# Maturing a minibinder against a DUF596 domain protein

## The starting pose

The target was a DUF596 domain-containing protein from *Shewanella*, possibly one domain of a longer sequence. Everything said here about structure and binding comes from computer predictions; nothing was measured.

Target sequence: MQFNDLKSVLDTDNENGLTFLSPNWRISQFPIIGGDQWISEEQFHEVFSVIGEYQTDEKVFIFETFERVYKATGVTKRLNSELNLNWASFKHFQQSTDILCFYLVPENLSWVFYGNRECCLFAKSY

Starting binder sequence: STPEERLIARKRHQAHINIRTLREVLEITISPKSALPIRFFVRQVERFIERIAGMPALRPLREEEKQLVKEVKAELAKVQ

Here is the predicted structure of the unmutated complex.
């Protein structure tokens, strides 16, 4: 999966979090609790329970919402990652990443988790 | 290890990540090809700083963290 694939469902140019191209998305907001983590273990299980049974170790993709430019070299980069959707992997991601703001998505784009330094959003198509 | 020891280790790791993130922020900006504006980037960095300064679960900021916060704030002021 590439970042541009998200443009099939999202307006990725909108700074206001999650803006979808169609109206059939339900968006929920969650407060950020504690440090530089986005969600607690309890919140992780609550958020991802709405996609039905956990798809055991489903691969998900993480993209920073903007491209960075490194001042010294002029090199541009979009930070990204892949993980299997389980708490241990997500915990490791949020404890080790330099990402400021991101989308976390499954390959079929049936839901989106969004995290920035103010809040978290979760959206699911219906 | 005990629950207390694990909490202390987590706080130390979070401080290390904060230092790494602050150093990274000094080296980057948002790409001019991005549709997202520079104020979006500035806001995310400012919120990050506010959160690490206000987190009761972390030990007080280390001198290195304080210095990096000062440097990042100075850099953000240049782009506004």
């Amino acid at each position: 999966m590439q970042f541009n694939d998200l443009k099939s469902v999202l307006d990725t140019d909108n700074e206001n979090g999650l803006t979808f191209l169609s109206p059939n998305w339900r968006i929920s907001q969650f407060p950020i609790i504690g440090g530089d983590q986005w969600i607690s273990e309890e919140q992780f299980h609550e958020v991802f329970s709405v996609i039905g049974e956990y798809q055991t170790d489903e691969k998900v993709f993480i993209f920073e919402t903007f491209e960075r430019v490194y001042k010294a070299t002029g090199v541009t980069k979009r930070l990204n990652s892949e993980l299997n959707l389980n708490w241990a992997s997500f915990k490791h991601f949020q404890q080790s990443t330099d990402i400021l703001c991101f989308y976390l998505v499954p390959e079929n784009l049936s839901w989106v988790f969004y995290g920035n330094r103010e809040c978290c959003l979760f959206a699911k198509s219906y | 290890s005990t629950p207390e020891e694990r909490l202390i280790a987590r706080k130390r790791h979070q401080a290390h990540i904060n230092i790494r993130t602050l150093r990274e922020v000094l080296e980057i900006t948002i790409s001019p090809k991005s549709a997202l504006p520079i104020r979006f980037f500035v806001r995310q960095v400012e919120r990050f700083i506010e959160r690490i300064a206000g987190m009761p679960a972390l030990r007080p900021l280390r001198e290195e963290e304080k210095q990096l916060v000062k440097e990042v704030k100075a850099e953000l002021a240049k782009v506004q």

The binder is an 80-residue minibinder of three helices. In the starting model, the end of helix 1 and the loop after it ran beside the target's R68–K71 strand, with backbone hydrogen bonds from E27 to K71, T29 to V69 and S31 to E67. Further back on helix 1, R20 formed a salt bridge with D98. Helix 2 lay across F66, L100 and the 116–118 loop, and helix 3 contributed a salt bridge from E75 to K71.

Each candidate below was compared with the baseline, meaning the best design so far. A candidate replaced the baseline only if it was predicted to bind better.

## The loop beside the target's strand

The first candidate carried S31R. S31 sat in the loop, pairing backbone to backbone with the target's E67 and packing against it. The S31R variant was predicted to bind the target less strongly than the baseline, which stayed in place. The pose changed: R31 lay against V69, and the pairing with E67 was gone. Arginine is much larger than serine, and its bulk may have disturbed this close contact.

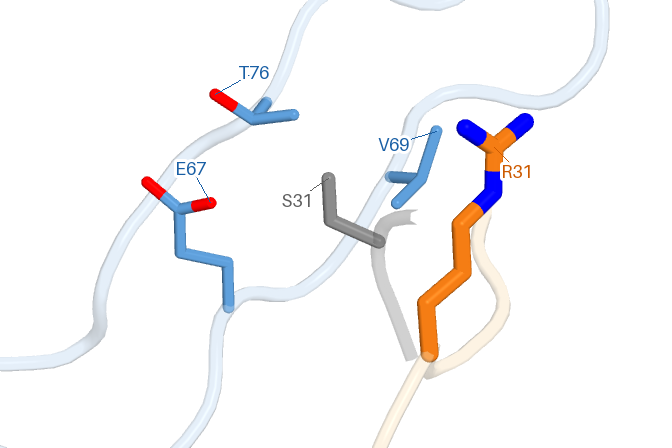
Close-up of S31R near target residues E67, V69 and T76, with the old side chain in gray, the new one in orange and the target in blue. In every panel, a dashed line is a polar contact in that particular model; the text goes by what most predictions agree on, which may be fewer bonds.

The next candidate carried I30K. I30, also in the loop, packed on the target's F66. The change was expected to leave affinity far lower, so the baseline stood. The model gave no reliable pose, and so no new contacts to read. Putting a charged lysine where a hydrophobic side chain met an aromatic ring is a likely cause.

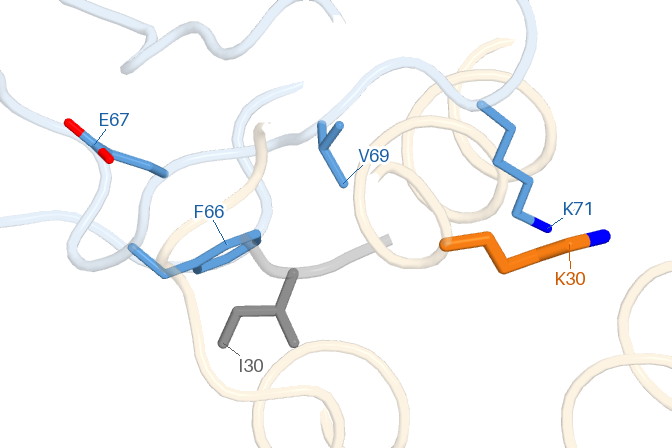
Close-up of I30K, laid onto the earlier pose, near target residues F66, E67, V69 and K71.

E24D/L26E/I28D/F40Y came next. E24, on helix 1, formed a salt bridge with R68 and a hydrogen bond with Y70, though it also sat close to the like-charged D98. L26 reached K71 through its backbone, I28 packed on R68 and Y70, and F40 on helix 2 packed on E15 and C101. With these changes in place, the target was predicted to be engaged far worse than by the baseline, which was kept. No dependable pose emerged. Two hydrophobic residues had become acids, a plausible cost, but the four changes cannot be separated.

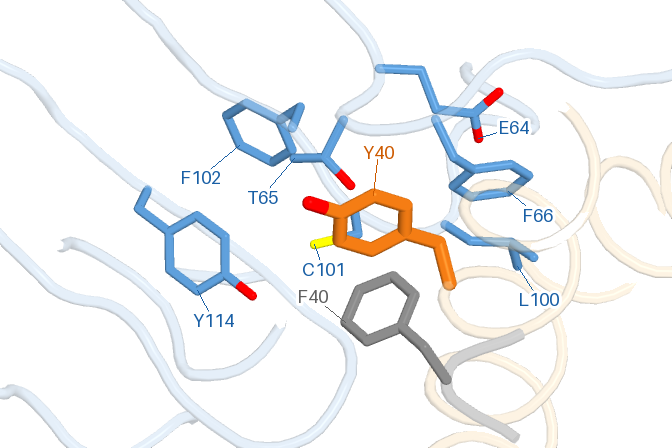
Close-up of F40Y, laid onto the earlier pose, near target residues including F66, L100, C101 and Y114.

S31E returned to the serine that paired with E67. Incorporating it was predicted to reduce affinity by a large margin, and the baseline was retained. The pose shifted: E31 packed on V69, and the E67 pairing was lost. K33 gained a salt bridge with D13, but H13 and R20 lost their hydrogen bonds to the backbones of Q95 and S96. Since arginine and glutamate both fared poorly here, size seems a likelier problem than the sign of the charge.

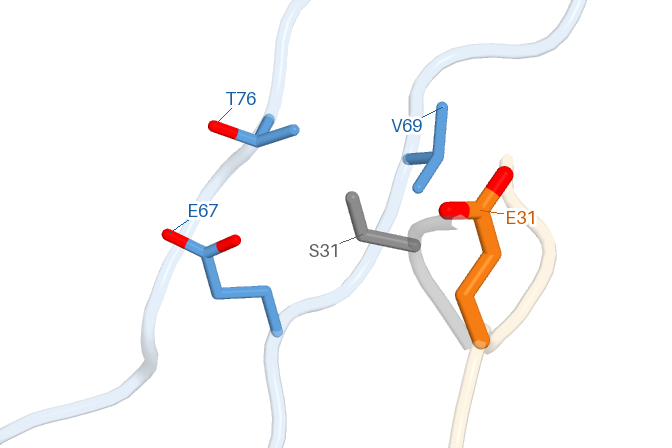
Close-up of S31E near target residues E67, V69 and T76.

T29L changed the threonine that paired with V69 through its backbone and packed on it. Once this change was made, the interaction with the target was predicted to be severely undermined, and the baseline did not move. No trustworthy pose was available to show what happened at V69. Leucine is bulkier than threonine and lacks its polar group, and either difference could matter.

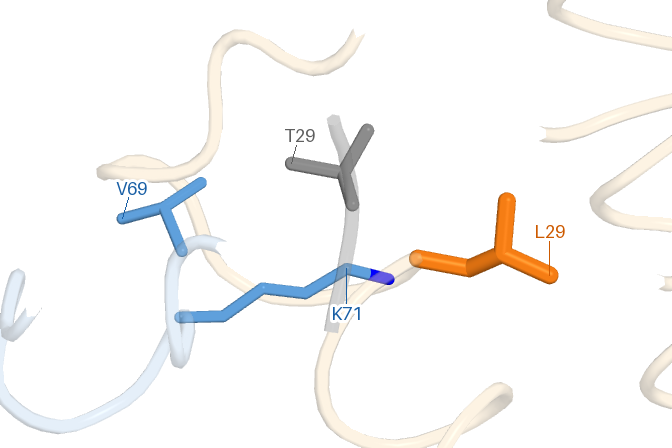
Close-up of T29L, laid onto the earlier pose, near target residues V69 and K71.

T29E tested the same position. This variant was predicted to bind the target more strongly than the baseline, and became the new baseline. E29 kept the backbone pairing with V69 and packed on K71 as well. The pose shifted: K33 formed a salt bridge with D13, S34 packed on F66, and S31 lost its pairing with E67. Glutamate's negative charge probably suits the neighboring lysine, K71.

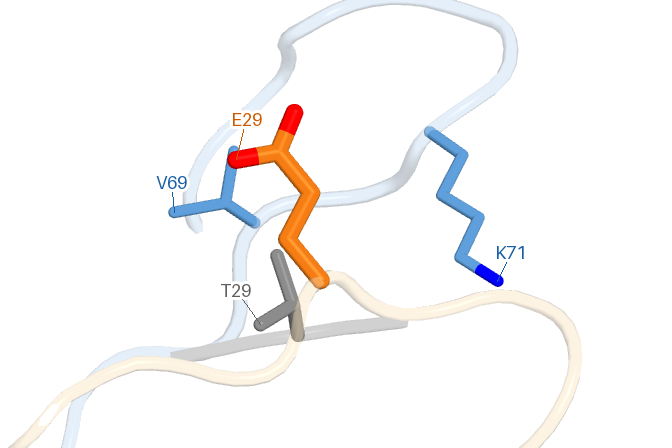
Close-up of T29E near target residues V69 and K71.

## Around the loop, on helices 1 and 2

The next candidate combined E24K/I28D/E29M/F40Y. In the new baseline, E24 still bridged to R68 and I28 still packed on R68 and Y70. E29 made the contacts just described, while F40 now packed on N116, R117 and E118. The combination was expected to leave affinity far lower, so the baseline held. Again there was no reliable pose. E24K would place a positive charge near R68 in place of a salt bridge, which may have contributed, but the blame cannot be divided.

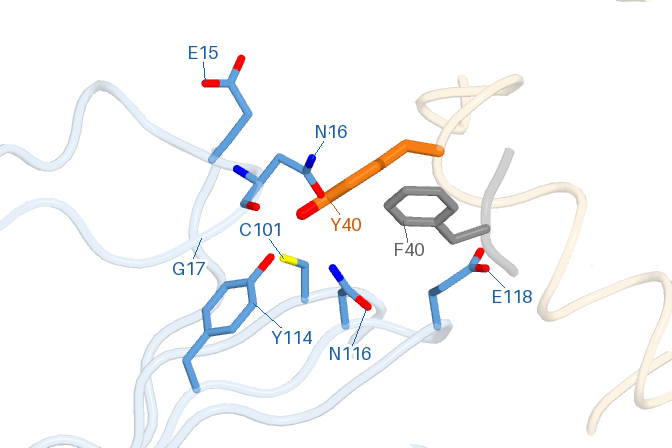
Close-up of F40Y, laid onto the earlier pose, near target residues including E15, N116 and E118.

I17S/T21H/I28N/R51Q followed. I17 sat loosely near Q95, S96 and T97, T21 hydrogen-bonded to D98 and packed on it, I28 lay on R68 and Y70, and R51 made only slight contact with G34 and G35. With these changes, the target was predicted to be engaged far worse than by the baseline, which remained. No usable pose resulted. Two isoleucines had become polar, which may have weakened hydrophobic contact, though no single change was isolated.

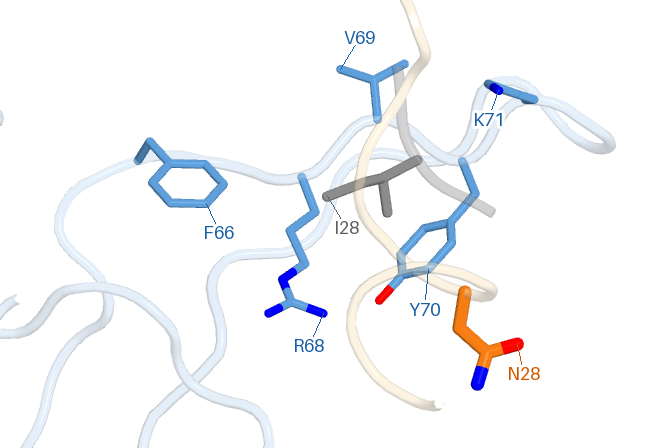
Close-up of I28N, laid onto the earlier pose, near target residues F66, R68, V69, Y70 and K71.

F40L changed the phenylalanine that packed on N116, R117 and E118. Incorporating it was predicted to boost affinity, and this candidate became the baseline. L40 touched the same three residues. Elsewhere, K33 gained a hydrogen bond to the backbone of T12 and lost its packing on E15. These contacts do little to explain the gain; perhaps the smaller hydrophobic side chain simply fits more easily.

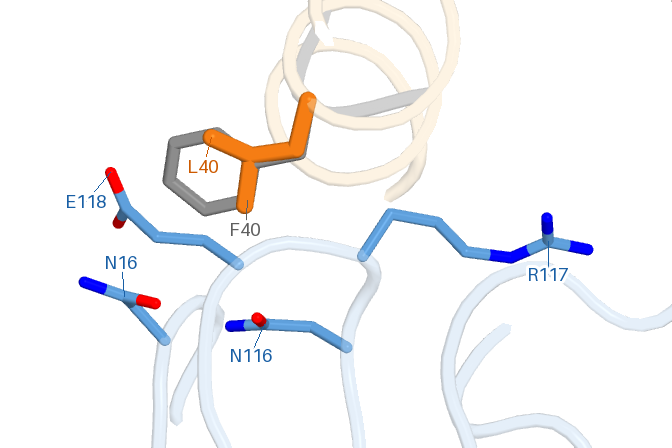
Close-up of F40L near target residues N16, N116, R117 and E118.

I28V/P32Y/I38Y/Q44W came next. I28 packed on R68, V69 and Y70, P32 was only marginally near E15, I38 only marginally near L100, and Q44 hydrogen-bonded to R117 and packed on it. Once these changes were made, the interaction was predicted to be severely undermined, and the baseline was unchanged. There was no confident placement to inspect. Three added aromatic rings may have been too bulky together, but the group cannot be untangled.

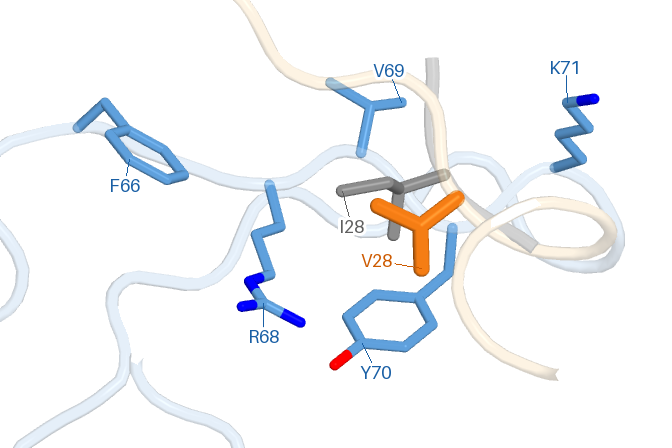
Close-up of I28V near target residues F66, R68, V69, Y70 and K71.

I28R/E29N/P32E/I38F revisited much of that surface, along with E29, which paired with V69 and packed on it. This variant was predicted to bind far less strongly than the baseline, which was kept. R28 still packed on R68, V69 and Y70, N29 kept its backbone pairing, and F38 packed on F66 and L100, while E32 found no steady partner. K33 lost its contacts with T12 and D13. Arginine beside the target's R68 sets like charges together, one plausible penalty among the four changes.

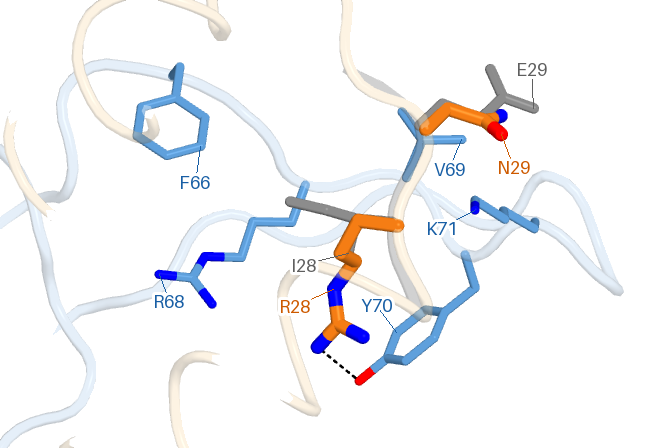
Close-up of I28R and E29N near target residues F66, R68, V69, Y70 and K71.

## Helix 1 near R68 and D98

E24S, made alone, removed the glutamate that bridged to R68, hydrogen-bonded to Y70 and sat near D98. It was expected to leave affinity about where it was, and the baseline was not replaced. S24 packed on D98, and R20 gained a hydrogen bond to the backbone of T97, while H13 lost its bond to the backbone of Q95. Relief from the like charge at D98 may have offset the lost salt bridge.

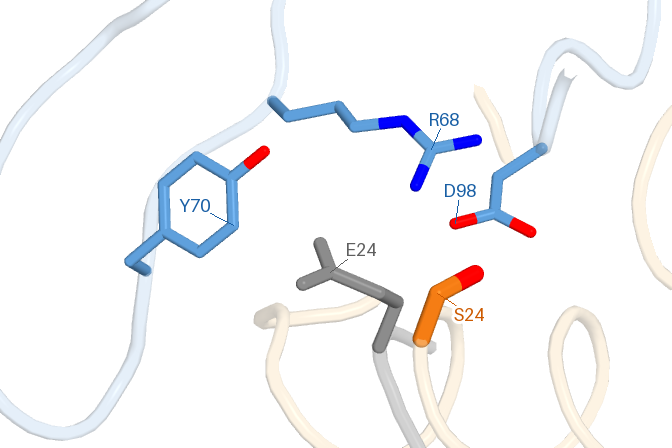
Close-up of E24S near target residues R68, Y70 and D98.

I17N/S34V/I38M/L40Y touched both helices. I17 lay loosely along Q95–D98, S34 packed on F66, I38 was marginally near L100, and L40 packed on N116, R117 and E118. With these changes, the target was predicted to be engaged about as well as by the baseline, which stayed. N17 hydrogen-bonded to the backbone of Q95, V34 kept F66, M38 packed on L100, and Y40 kept all three of its neighbors. The largely preserved contacts fit the level result.

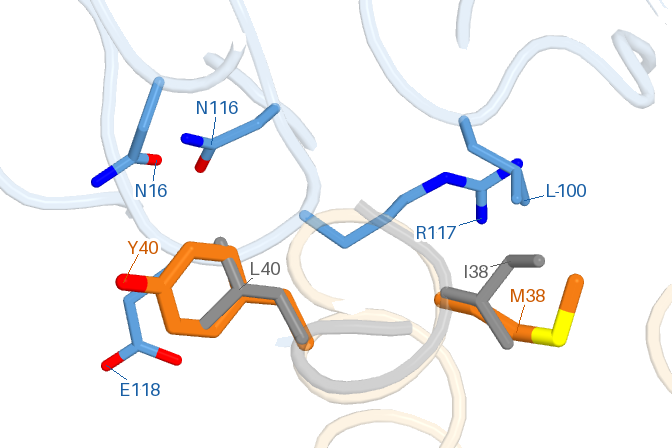
Close-up of L40Y and I38M near target residues N16, L100, N116, R117 and E118.

T21V/E24S/E29T/L36S followed. T21 hydrogen-bonded to D98, E24 bridged to R68, E29 paired with V69 through its backbone, and L36 packed on N16. Incorporating these changes was predicted to boost affinity, and the candidate became the baseline. V21 sat loosely among T97, D98, L100 and R117, S24 packed on D98, T29 kept its pairing, and S36 hydrogen-bonded to N16. Q14 gained a hydrogen bond to Q37, while R43 lost its salt bridge with E118. Serine's polar group suits N16, which may have helped, but the gain belongs to the set; E24S alone had made little difference.

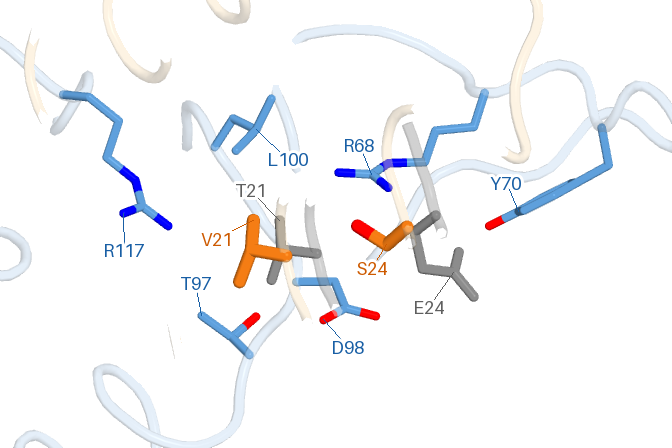
Close-up of T21V and E24S near target residues R68, Y70, T97, D98, L100 and R117.

## Helix 2 and the charged rim

Q14N/K33R/S36A/P37V came next. Q14 hydrogen-bonded to Q37 and the backbone of D36, K33 bridged to D13, S36 hydrogen-bonded to N16, and P37 packed on F66 and C101. Once these changes were made, the interaction was predicted to be roughly preserved, and the baseline was kept. N14 still bonded to Q37, R33 kept D13 and added bonds to the backbones of T12 and T65, A36 lost its hydrogen bond, and V37 also reached L100. Arginine keeps lysine's positive charge, which fits the surviving salt bridge.

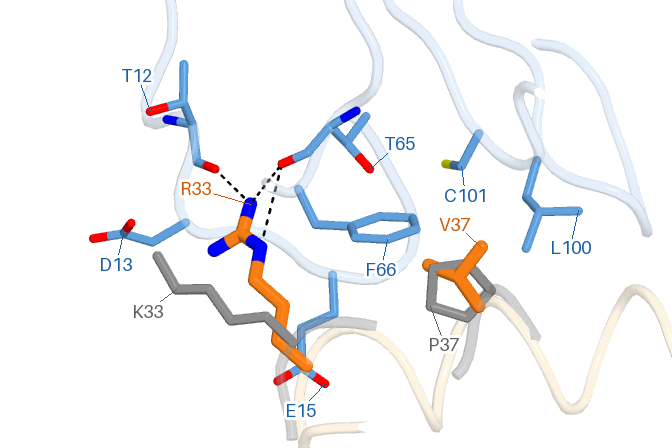
Close-up of K33R and P37V near target residues including T12, D13, T65, F66, L100 and C101.

R20N/E27P/I28N/K33N was another combination. R20 bridged to D98 and hydrogen-bonded to the backbones of Q95, S96 and T97; E27 paired with K71 through its backbone; I28 packed on R68, V69 and Y70; K33 bridged to D13. This variant was predicted to bind less strongly than the baseline, which stood. N20 was only marginally near D98, P27 kept its backbone bond, N28 touched only R68, and N33 packed on E15. Losing two positive charges that faced acids is a likely contributor, though the changes came together.

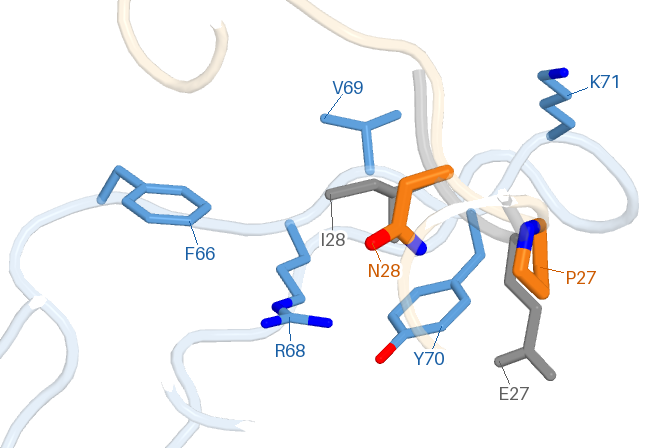
Close-up of I28N and E27P near target residues F66, R68, V69, Y70 and K71.

E27Q, made alone, changed the residue whose backbone paired with K71. It was expected to leave affinity about where it was, and the baseline was retained. Q27 kept that pairing, and Q44 gained a hydrogen bond to the backbone of D36. Because residue 27 makes its contact through the backbone, its side chain probably matters little here.

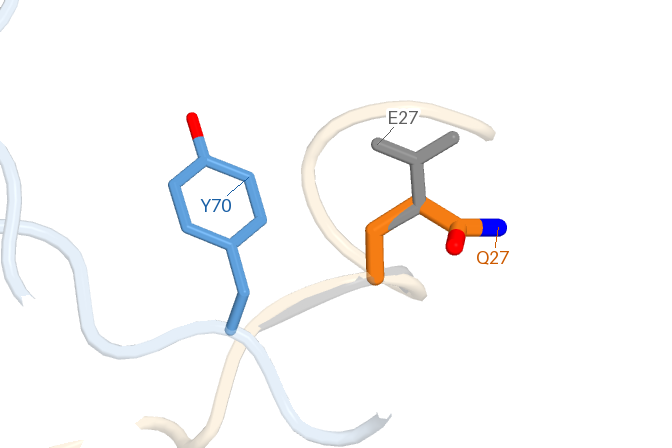
Close-up of E27Q near target residue Y70.

## The resulting design

The best design overall was the T21V/E24S/E29T/L36S candidate. It differed from the start by T21V, E24S, L36S and F40L, since position 29 had returned to threonine. It was predicted to bind far more strongly than the starting design.

Final binder sequence: STPEERLIARKRHQAHINIRVLRSVLEITISPKSASPIRLFVRQVERFIERIAGMPALRPLREEEKQLVKEVKAELAKVQ

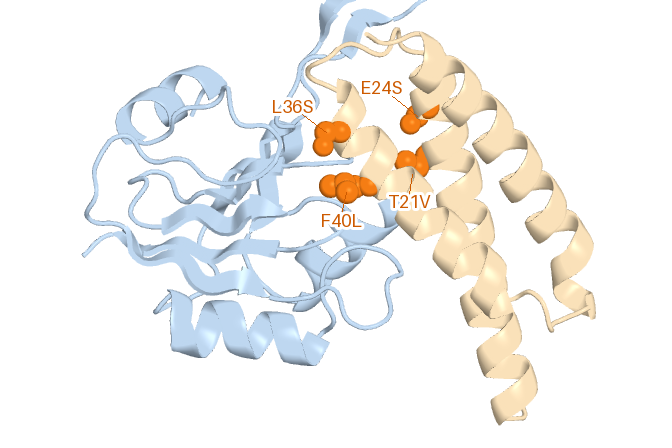
The whole final complex, with the target in pale blue, the binder in pale orange and the side chains that differ from the start as orange spheres.

## What this target wants from a binder

The predictions favor a binder whose loop runs beside the target's R68–K71 strand. Position 29 should keep its backbone pairing with V69; threonine and glutamate both served there, while leucine alone was costly. Position 30 favors a hydrophobic side chain over lysine. Position 31 favors a small one, although its pairing with E67 proved dispensable.

Position 28 appears to need a hydrophobic residue against R68, V69 and Y70. Every candidate with a polar or charged residue there fell behind, though always alongside other changes. At position 24, serine and glutamate came out about level, and lysine appeared only in a failing group.

Positive charges suit the acidic spots: R20 facing D98, and lysine or arginine at 33 facing D13. On helix 2, leucine at 40 was favored over phenylalanine, and tyrosine was tolerated in one combination. A small residue at 36 fits beside N16, with serine adding a hydrogen bond that may not be essential.

What to avoid, on these predictions, is bulk at position 31, charge at position 30, and positive charge set against R68.